The surface this nanobody covers on proteasome assembly chaperone 3, from a gastropod, is a patch of β-strands and the loops around them. The strands present mostly hydrophobic side chains, while the loops add several charged ones, lysines above all. All structures and binding effects described here are inferred by computation, not measured.

Target sequence: MAASVDDTRSKFPVSTNQVAYEVNGIPSEIVVSQFTDKLFIVVTQYKKIGTVLQINKEVILDEMQQASTVYNIKVLLGKDEPLTHVIAKNLTSEINTNKQIILTVALKDSSPQTVKILKSLIKDCVC

Starting nanobody: EVQLVESGGGVVQPGGSLRLSCVASRISSRHWIMAWYRQTPGNQRDWLATIVIPYPPDYADSVKGRFTVSRDNAKNTVYLQMNSLRPEDTALYYCRDIFGGYWGQGTLVTVSS

Predicted complex (target, then binder):
Amino acid sequence: MAASVDDTRSKFPVSTNQVAYEVNGIPSEIVVSQFTDKLFIVVTQYKKIGTVLQINKEVILDEMQQASTVYNIKVLLGKDEPLTHVIAKNLTSEINTNKQIILTVALKDSSPQTVKILKSLIKDCVC
Amino acid sequence: EVQLVESGGGVVQPGGSLRLSCVASRISSRHWIMAWYRQTPGNQRDWLATIVIPYPPDYADSVKGRFTVSRDNAKNTVYLQMNSLRPEDTALYYCRDIFGGYWGQGTLVTVSS
């Protein structure tokens, strides 16, 4: 009993935050679970996970010694389309983390206005 | 180190059933998104099914209604129940821990009369 609890600590998230919110009339759910090595984010308007993406942020210096952030986005499950990458980048753009992000996205409404609201809600759940 | 080991493959007649198992060797709770794939010679691995708590499982159209994915976290095991098997289901079957980034070694299923 006691040994199994200690053995499983690394297998559970350090924290989990979630919100259920109506965004432009559409019920939306955001779940953020922080692991020691990963940040797991669910954004859904269908009560399902949808497309699964792996996102790694990398800071690169150019020849002028200016820092920039490059997003390495890989679709692990689902359709890999240009819009998929744009939405994933926008939703995670204000998250300040060195961890790999595992993002799941299932949206009925991917309008810029909705994505902006969801981005803000995600940022609030990460803190 | 995490290992995923598939088992339960074998030879079965058309219309028959098999249950595949995928056992994680060390860590069960880090397998948040688990999936089954299959591969025929000369082709890429095809996604079949995904299971992630608490959401309902999802299936490829080619297996929907015939295959069922389930999990037993106490045994660190994900199952694929395959019913109404057809010759075209003959393949090497893999489980994948999408969240952790691991693949199993595969178990062979042959459907032939």

Residues are numbered sequentially along each chain, not by an antibody scheme. Each mutant is compared with the parent, meaning the best design up to that point.

What does I33L, in the binder's CDR1, do to the starting design?

Prediction: The modelled interaction gets much weaker. Binder Ile33 rests against target Phe40, and with leucine the nanobody has no reliable placement. The two side chains are equal in size but branch differently, which suggests that shape matters in these surroundings.

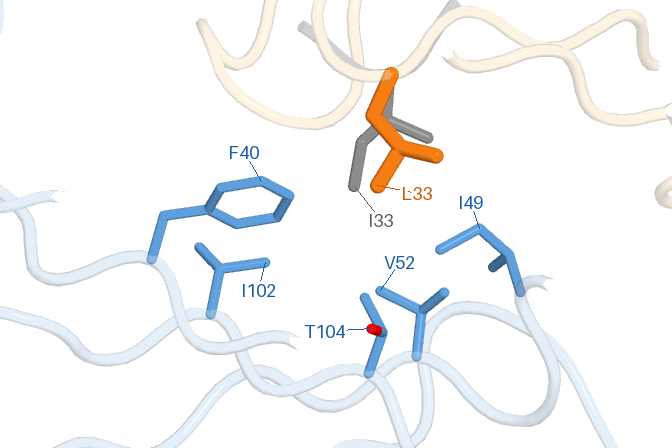
I33L, with the old side chain in gray, the new one in orange, and target residues including Phe40, Ile49 and Val52 in blue. In every panel, a dashed line is a polar contact in that particular model; the text follows the consensus of the predictions, so the two can differ.

How does G100L in CDR3 fare?

Prediction: It scores below the parent. Binder Gly100 only grazes target Lys38, and leucine finds no lasting contact. A greasy side chain beside a charged residue may be left exposed with nothing gained.

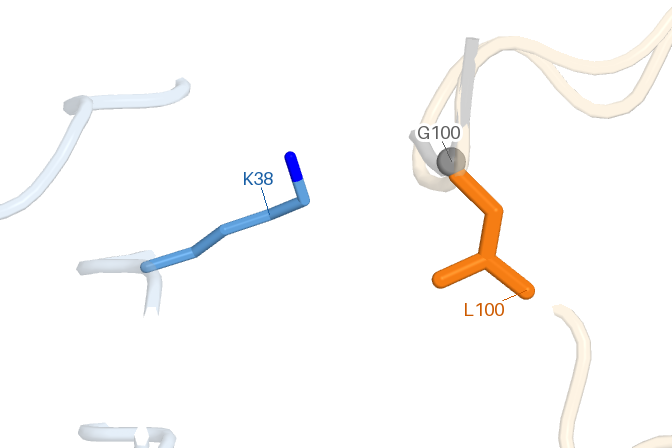
G100L beside target Lys38.

What happens with I33V in CDR1?

Prediction: Predicted binding is greatly reduced. Valine keeps isoleucine's branching but is a carbon shorter, and no dependable complex emerges. The missing carbon may be needed to reach target Phe40.

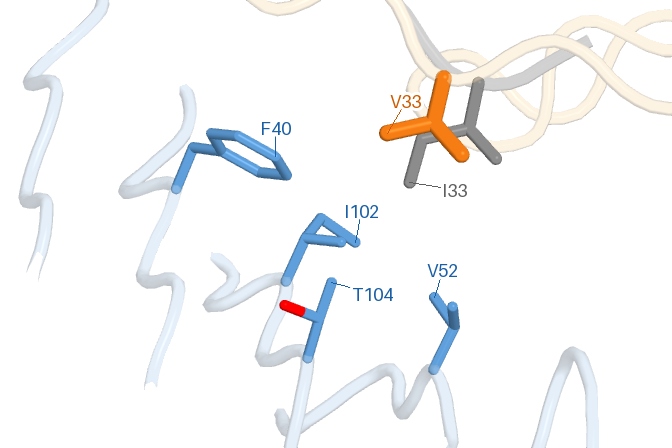
I33V with target Phe40, Val52, Ile102 and Thr104.

What is the effect of R30S/I33L/V52L/Y55F, across CDR1 and CDR2?

Prediction: This mutant scores far below the parent and has no settled position on the target. Serine cannot make binder Arg30's salt bridge to target Asp37, and the other mutations alter side chains that meet target Phe40, Ile49 and their neighbours. I33L is already costly alone, but the share of each mutation cannot be separated here.

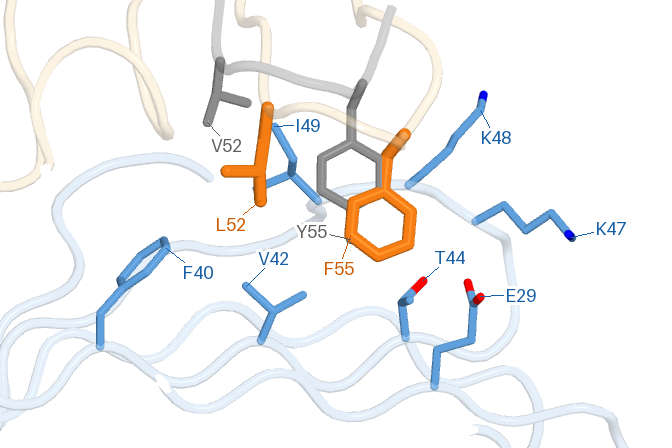
Y55F and V52L among target residues including Phe40, Val42, Lys47 and Ile49.

What does Y55F in CDR2 do by itself?

Prediction: Predicted binding is much weaker. Binder Tyr55 lies against target Val42, Lys47, Lys48 and Ile49. Phenylalanine lacks only the hydroxyl, yet the binding mode becomes uncertain. A polar tip may suit this partly charged site, although the parent shows no specific hydrogen bond to explain the loss.

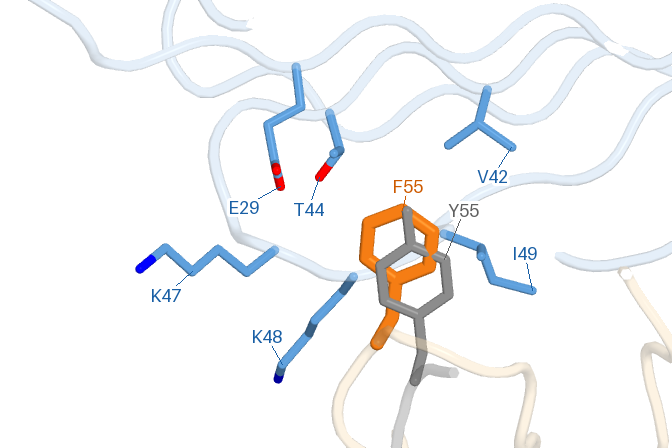
Y55F near target Glu29, Val42, Thr44 and Lys47 through Ile49.

How does S28T in CDR1 compare with the parent?

Prediction: Predicted binding is essentially unchanged. Serine and threonine both just brush target Lys11, so the added methyl group appears to have little to act on. The mutation is not kept.

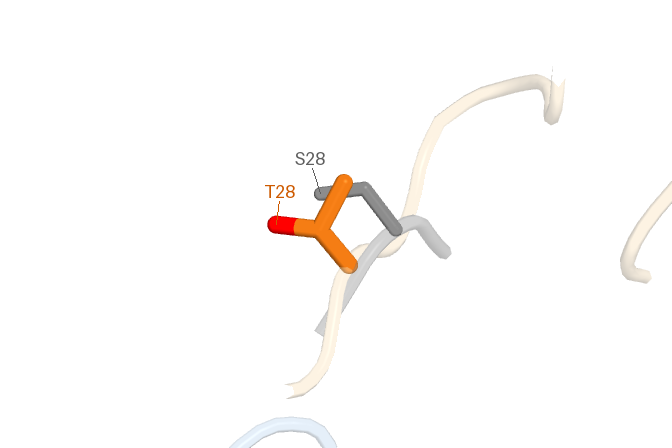
S28T, with no target residue near enough to be drawn.

What follows from W32Y/T50L/I98V/F99M, which involves all three CDRs?

Prediction: The combination is expected to hurt badly. In the parent, binder Trp32 meets target Pro13 and Phe35, Thr50 meets Leu77, and Ile98 meets Leu76 and Leu77. Binder Phe99 nestles among target Phe35, Lys38, Phe40 and Ile102. The mutant cannot be placed with confidence, plausibly because so much hydrophobic packing is reshaped at once.

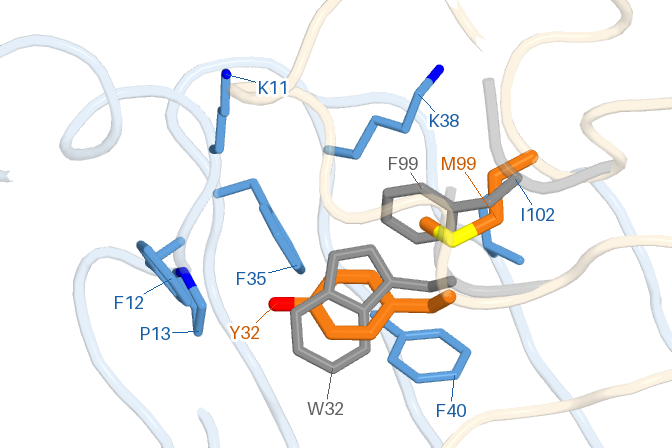
F99M and W32Y laid onto the parent's pose, with target residues including Pro13, Phe35, Phe40 and Ile102.

What does Y55A in CDR2 bring?

Prediction: The modelled interaction weakens sharply, leaving no well-defined complex. Alanine removes the ring that spans target Val42 and the loop from Lys47 to Ile49, and a lone methyl group probably cannot cover that distance.

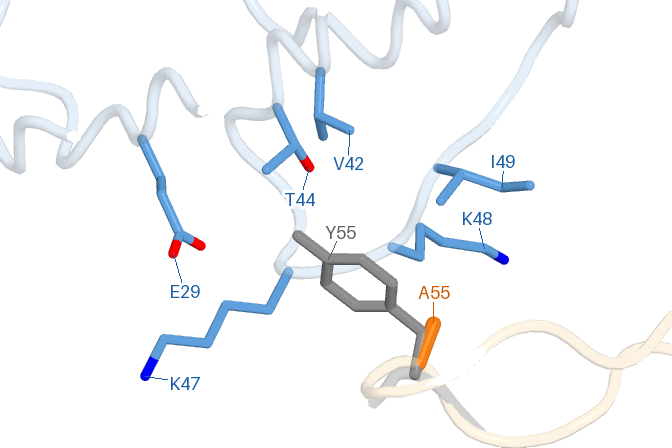
Y55A laid onto the parent's pose, near target residues including Val42 and Lys47 through Ile49.

How does the design respond to S29F in CDR1?

Prediction: It scores about level with the parent, which is retained. Binder Ser29 hydrogen-bonds to the backbone of target Lys11 and touches Lys11 and Phe12, whereas phenylalanine holds no steady contact. Elsewhere, binder Tyr55 picks up target Thr44. Either that gain offsets the loss, or the serine's contacts contribute little.

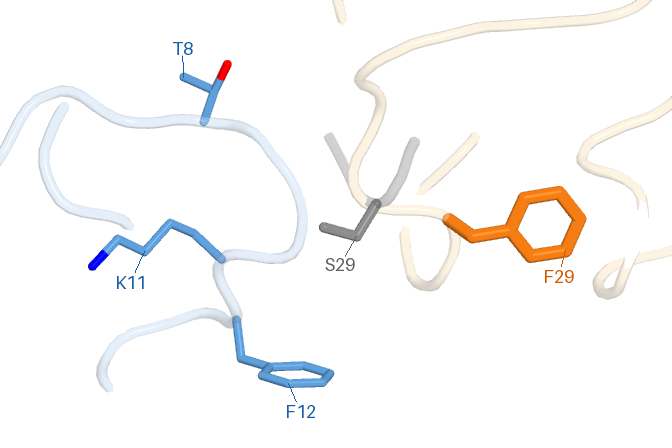
S29F with target Thr8, Lys11 and Phe12.

Where does R30Y/I33T/Y55F/I98Y, spread over the three CDRs, stand?

Prediction: Far below the parent, with no trustworthy docked arrangement. The binder gives up its salt bridge to target Asp37, offers target Phe40 a more polar partner, and puts a bulky ring where Ile98 met target Leu76 and Leu77. Any of these could add to the known cost of Y55F.

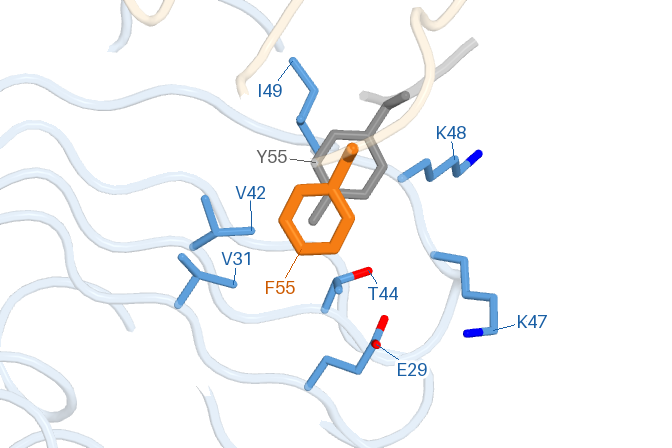
Y55F among target residues including Glu29, Val31, Val42 and Ile49.

What comes of R30E/I33Q/R96W/I98V, in CDR1 and CDR3?

Prediction: Predicted binding is far weaker, and the nanobody's position is unresolved. Glutamate at binder position 30 would face target Asp37 with a like charge, and glutamine at 33 would bring an amide to target Phe40. Binder Arg96, which skims target Leu76, and Ile98, which leans on it, change too, so no single cause can be assigned.

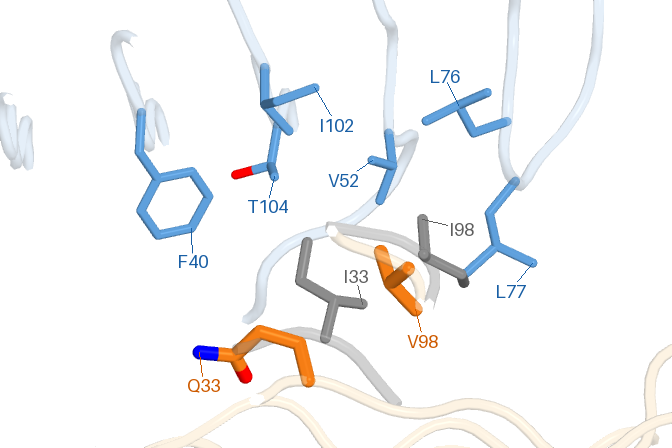
I98V and I33Q laid onto the parent's pose, with target residues including Phe40, Leu76 and Leu77.

What is the effect of G100N in CDR3?

Prediction: Predicted binding is improved, and this mutant becomes the parent. Asparagine, like glycine, only grazes target Lys38, and binder Ser29 stops packing against target Lys11, so the contacts do not explain the gain. Given the result with leucine, one possibility is that this peripheral position suits a small polar residue.

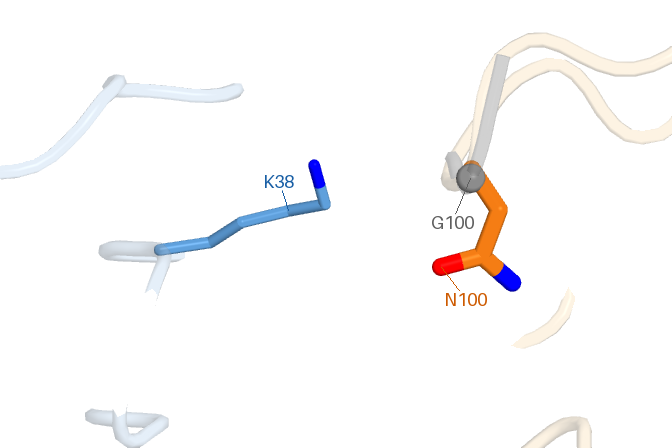
G100N beside target Lys38.

With Asn100 in place, what does S28A in CDR1 do?

Prediction: The modelled interaction stays about the same, and the mutation is not carried forward. In this parent, binder Ser28 touches target Lys11 and hydrogen-bonds to its backbone. Alanine rests against target Phe12 instead, apparently an even trade.

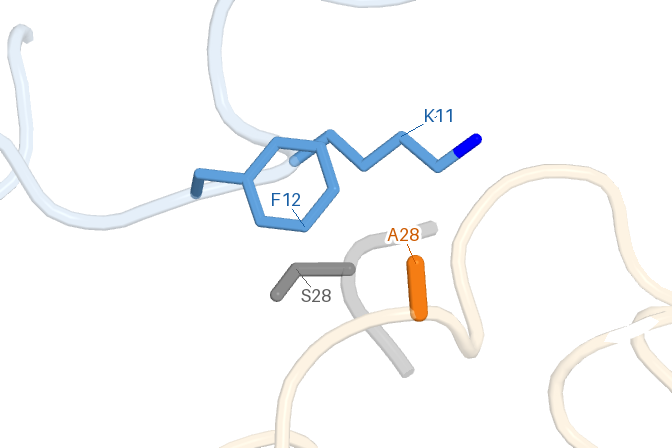
S28A with target Lys11 and Phe12.

How does Y55F in CDR2 fare on the Asn100 parent?

Prediction: It scores far below the parent. The nanobody shifts, and the ring keeps target Val42 but leaves Lys47, Lys48 and Ile49 for Glu29 and Thr44. Binder Trp32 replaces His31 against target Phe35, and binder Thr50 reaches target Ile49, evidently without making up the difference. The hydroxyl may help hold the ring against the target's loop.

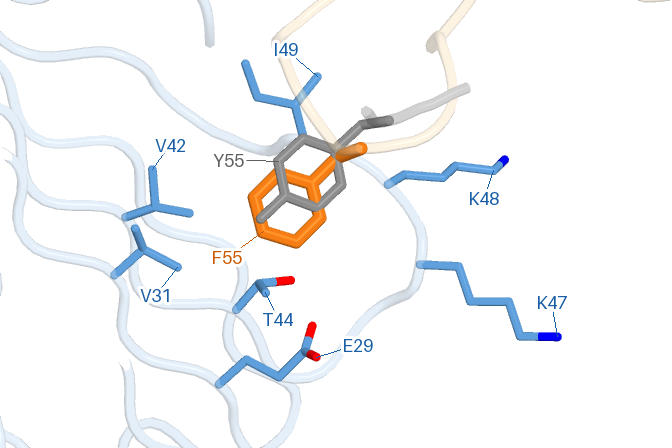
Y55F with target Glu29, Val31, Val42, Thr44 and Lys47 through Ile49.

What happens with Y55Q/D58V/R96K/F99L, in CDR2 and CDR3?

Prediction: These mutations are expected to hurt severely, and no clear binding mode remains. The binder loses the rings of Tyr55 and Phe99, both broadly packed against the target. It also replaces Arg96, which in this parent hydrogen-bonds to the backbone of target Leu76, and Asp58, which lightly touches target Lys48. Earlier mutants make the loss of Tyr55 a likely contributor, though it is not isolated here.

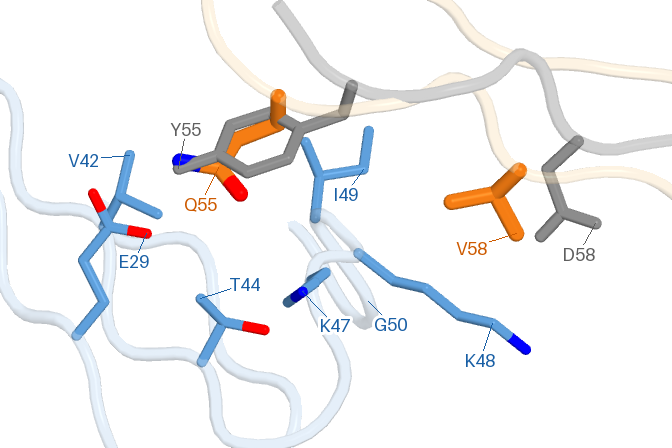
Y55Q and D58V near target residues including Val42 and Lys47 through Gly50.

What follows from W32I/I33L/P56E/D58E, in CDR1 and CDR2?

Prediction: The modelled interaction gets stronger, and all four mutations join G100N in the new parent. Binder Trp32 has no stable contact in the outgoing parent, whereas Ile32 sits against target Phe35 and Phe40. Binder position 33 moves from target Phe40 to target Ile49 and Val52, and binder His31 loses its contact with Phe35.

In CDR2, binder Pro56 and Asp58 only skim target Lys47 and Lys48, respectively. Both new glutamates lie along Lys48. Glu56 also makes a backbone-to-backbone hydrogen bond with target Lys47, and Glu58 hydrogen-bonds to the backbone of target Gly50. Replacing proline frees a backbone NH, and negative charge should suit a lysine-rich loop.

No one mutation can take the credit. I33L, so damaging alone in the starting design, may be tolerated here because Ile32 takes over at Phe40.

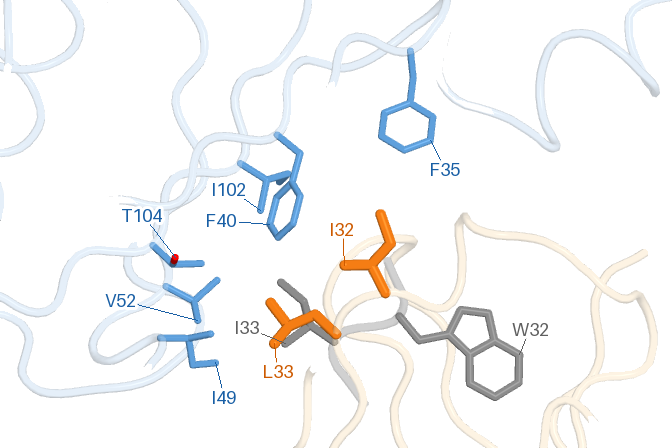
I33L and W32I among target residues including Phe35, Phe40, Ile49 and Val52.

What does V52L, in the binder's CDR2, do on this parent?

Prediction: Predicted binding is stronger, and the mutation is kept. Binder Val52 touches target Ile49, while the longer leucine reaches both Ile49 and Phe40, probably filling the hydrophobic surface more completely. Binder Ser29 also gains contact with target Phe12. V52L appeared earlier in a poorly scoring combination, which shows how little such a result says about each member.

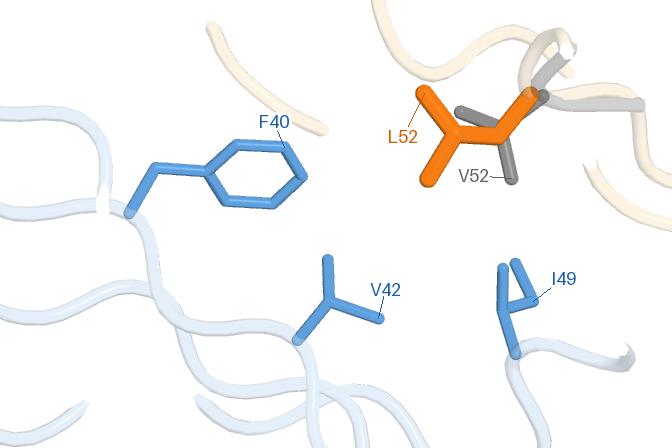
V52L with target Phe40, Val42 and Ile49.

The best design overall is therefore W32I/I33L/V52L/P56E/D58E/G100N. It scores far above the starting nanobody, and its interface is modelled with confidence.

Final sequence: EVQLVESGGGVVQPGGSLRLSCVASRISSRHILMAWYRQTPGNQRDWLATILIPYEPEYADSVKGRFTVSRDNAKNTVYLQMNSLRPEDTALYYCRDIFNGYWGQGTLVTVSS

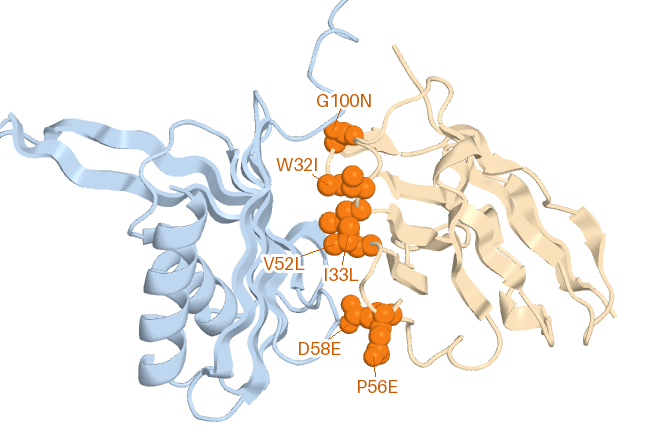
The final complex, with the target in pale blue, the binder in pale orange, and side chains that differ from the start as orange spheres.

The predictions favor a binder that covers the target's hydrophobic patch with closely fitted side chains. Binder Ile32, Leu52 and Phe99 converge on target Phe40, binder Leu33 meets target Val52, and binder Trp47, Thr50 and Ile98 cover target Leu76 and Leu77. The clearest preference is for tyrosine at binder position 55, against target Val42 and the loop from Lys47 to Ile49. The case for Ile98 and Phe99 is less direct, since they are only changed in combinations.

Around this core, the favored design is polar. It has glutamates at 56 and 58 beside target Lys48, Arg30 paired with target Asp37, Arg26 with target Asp7, Arg96 bonded to the backbone of target Leu76, and asparagine at 100. Binder positions 28 and 29 tolerate the substitutions tried. The predictions argue against removing the ring or hydroxyl of Tyr55, placing leucine at 100, or changing position 33 without regard to how its neighbours cover target Phe40.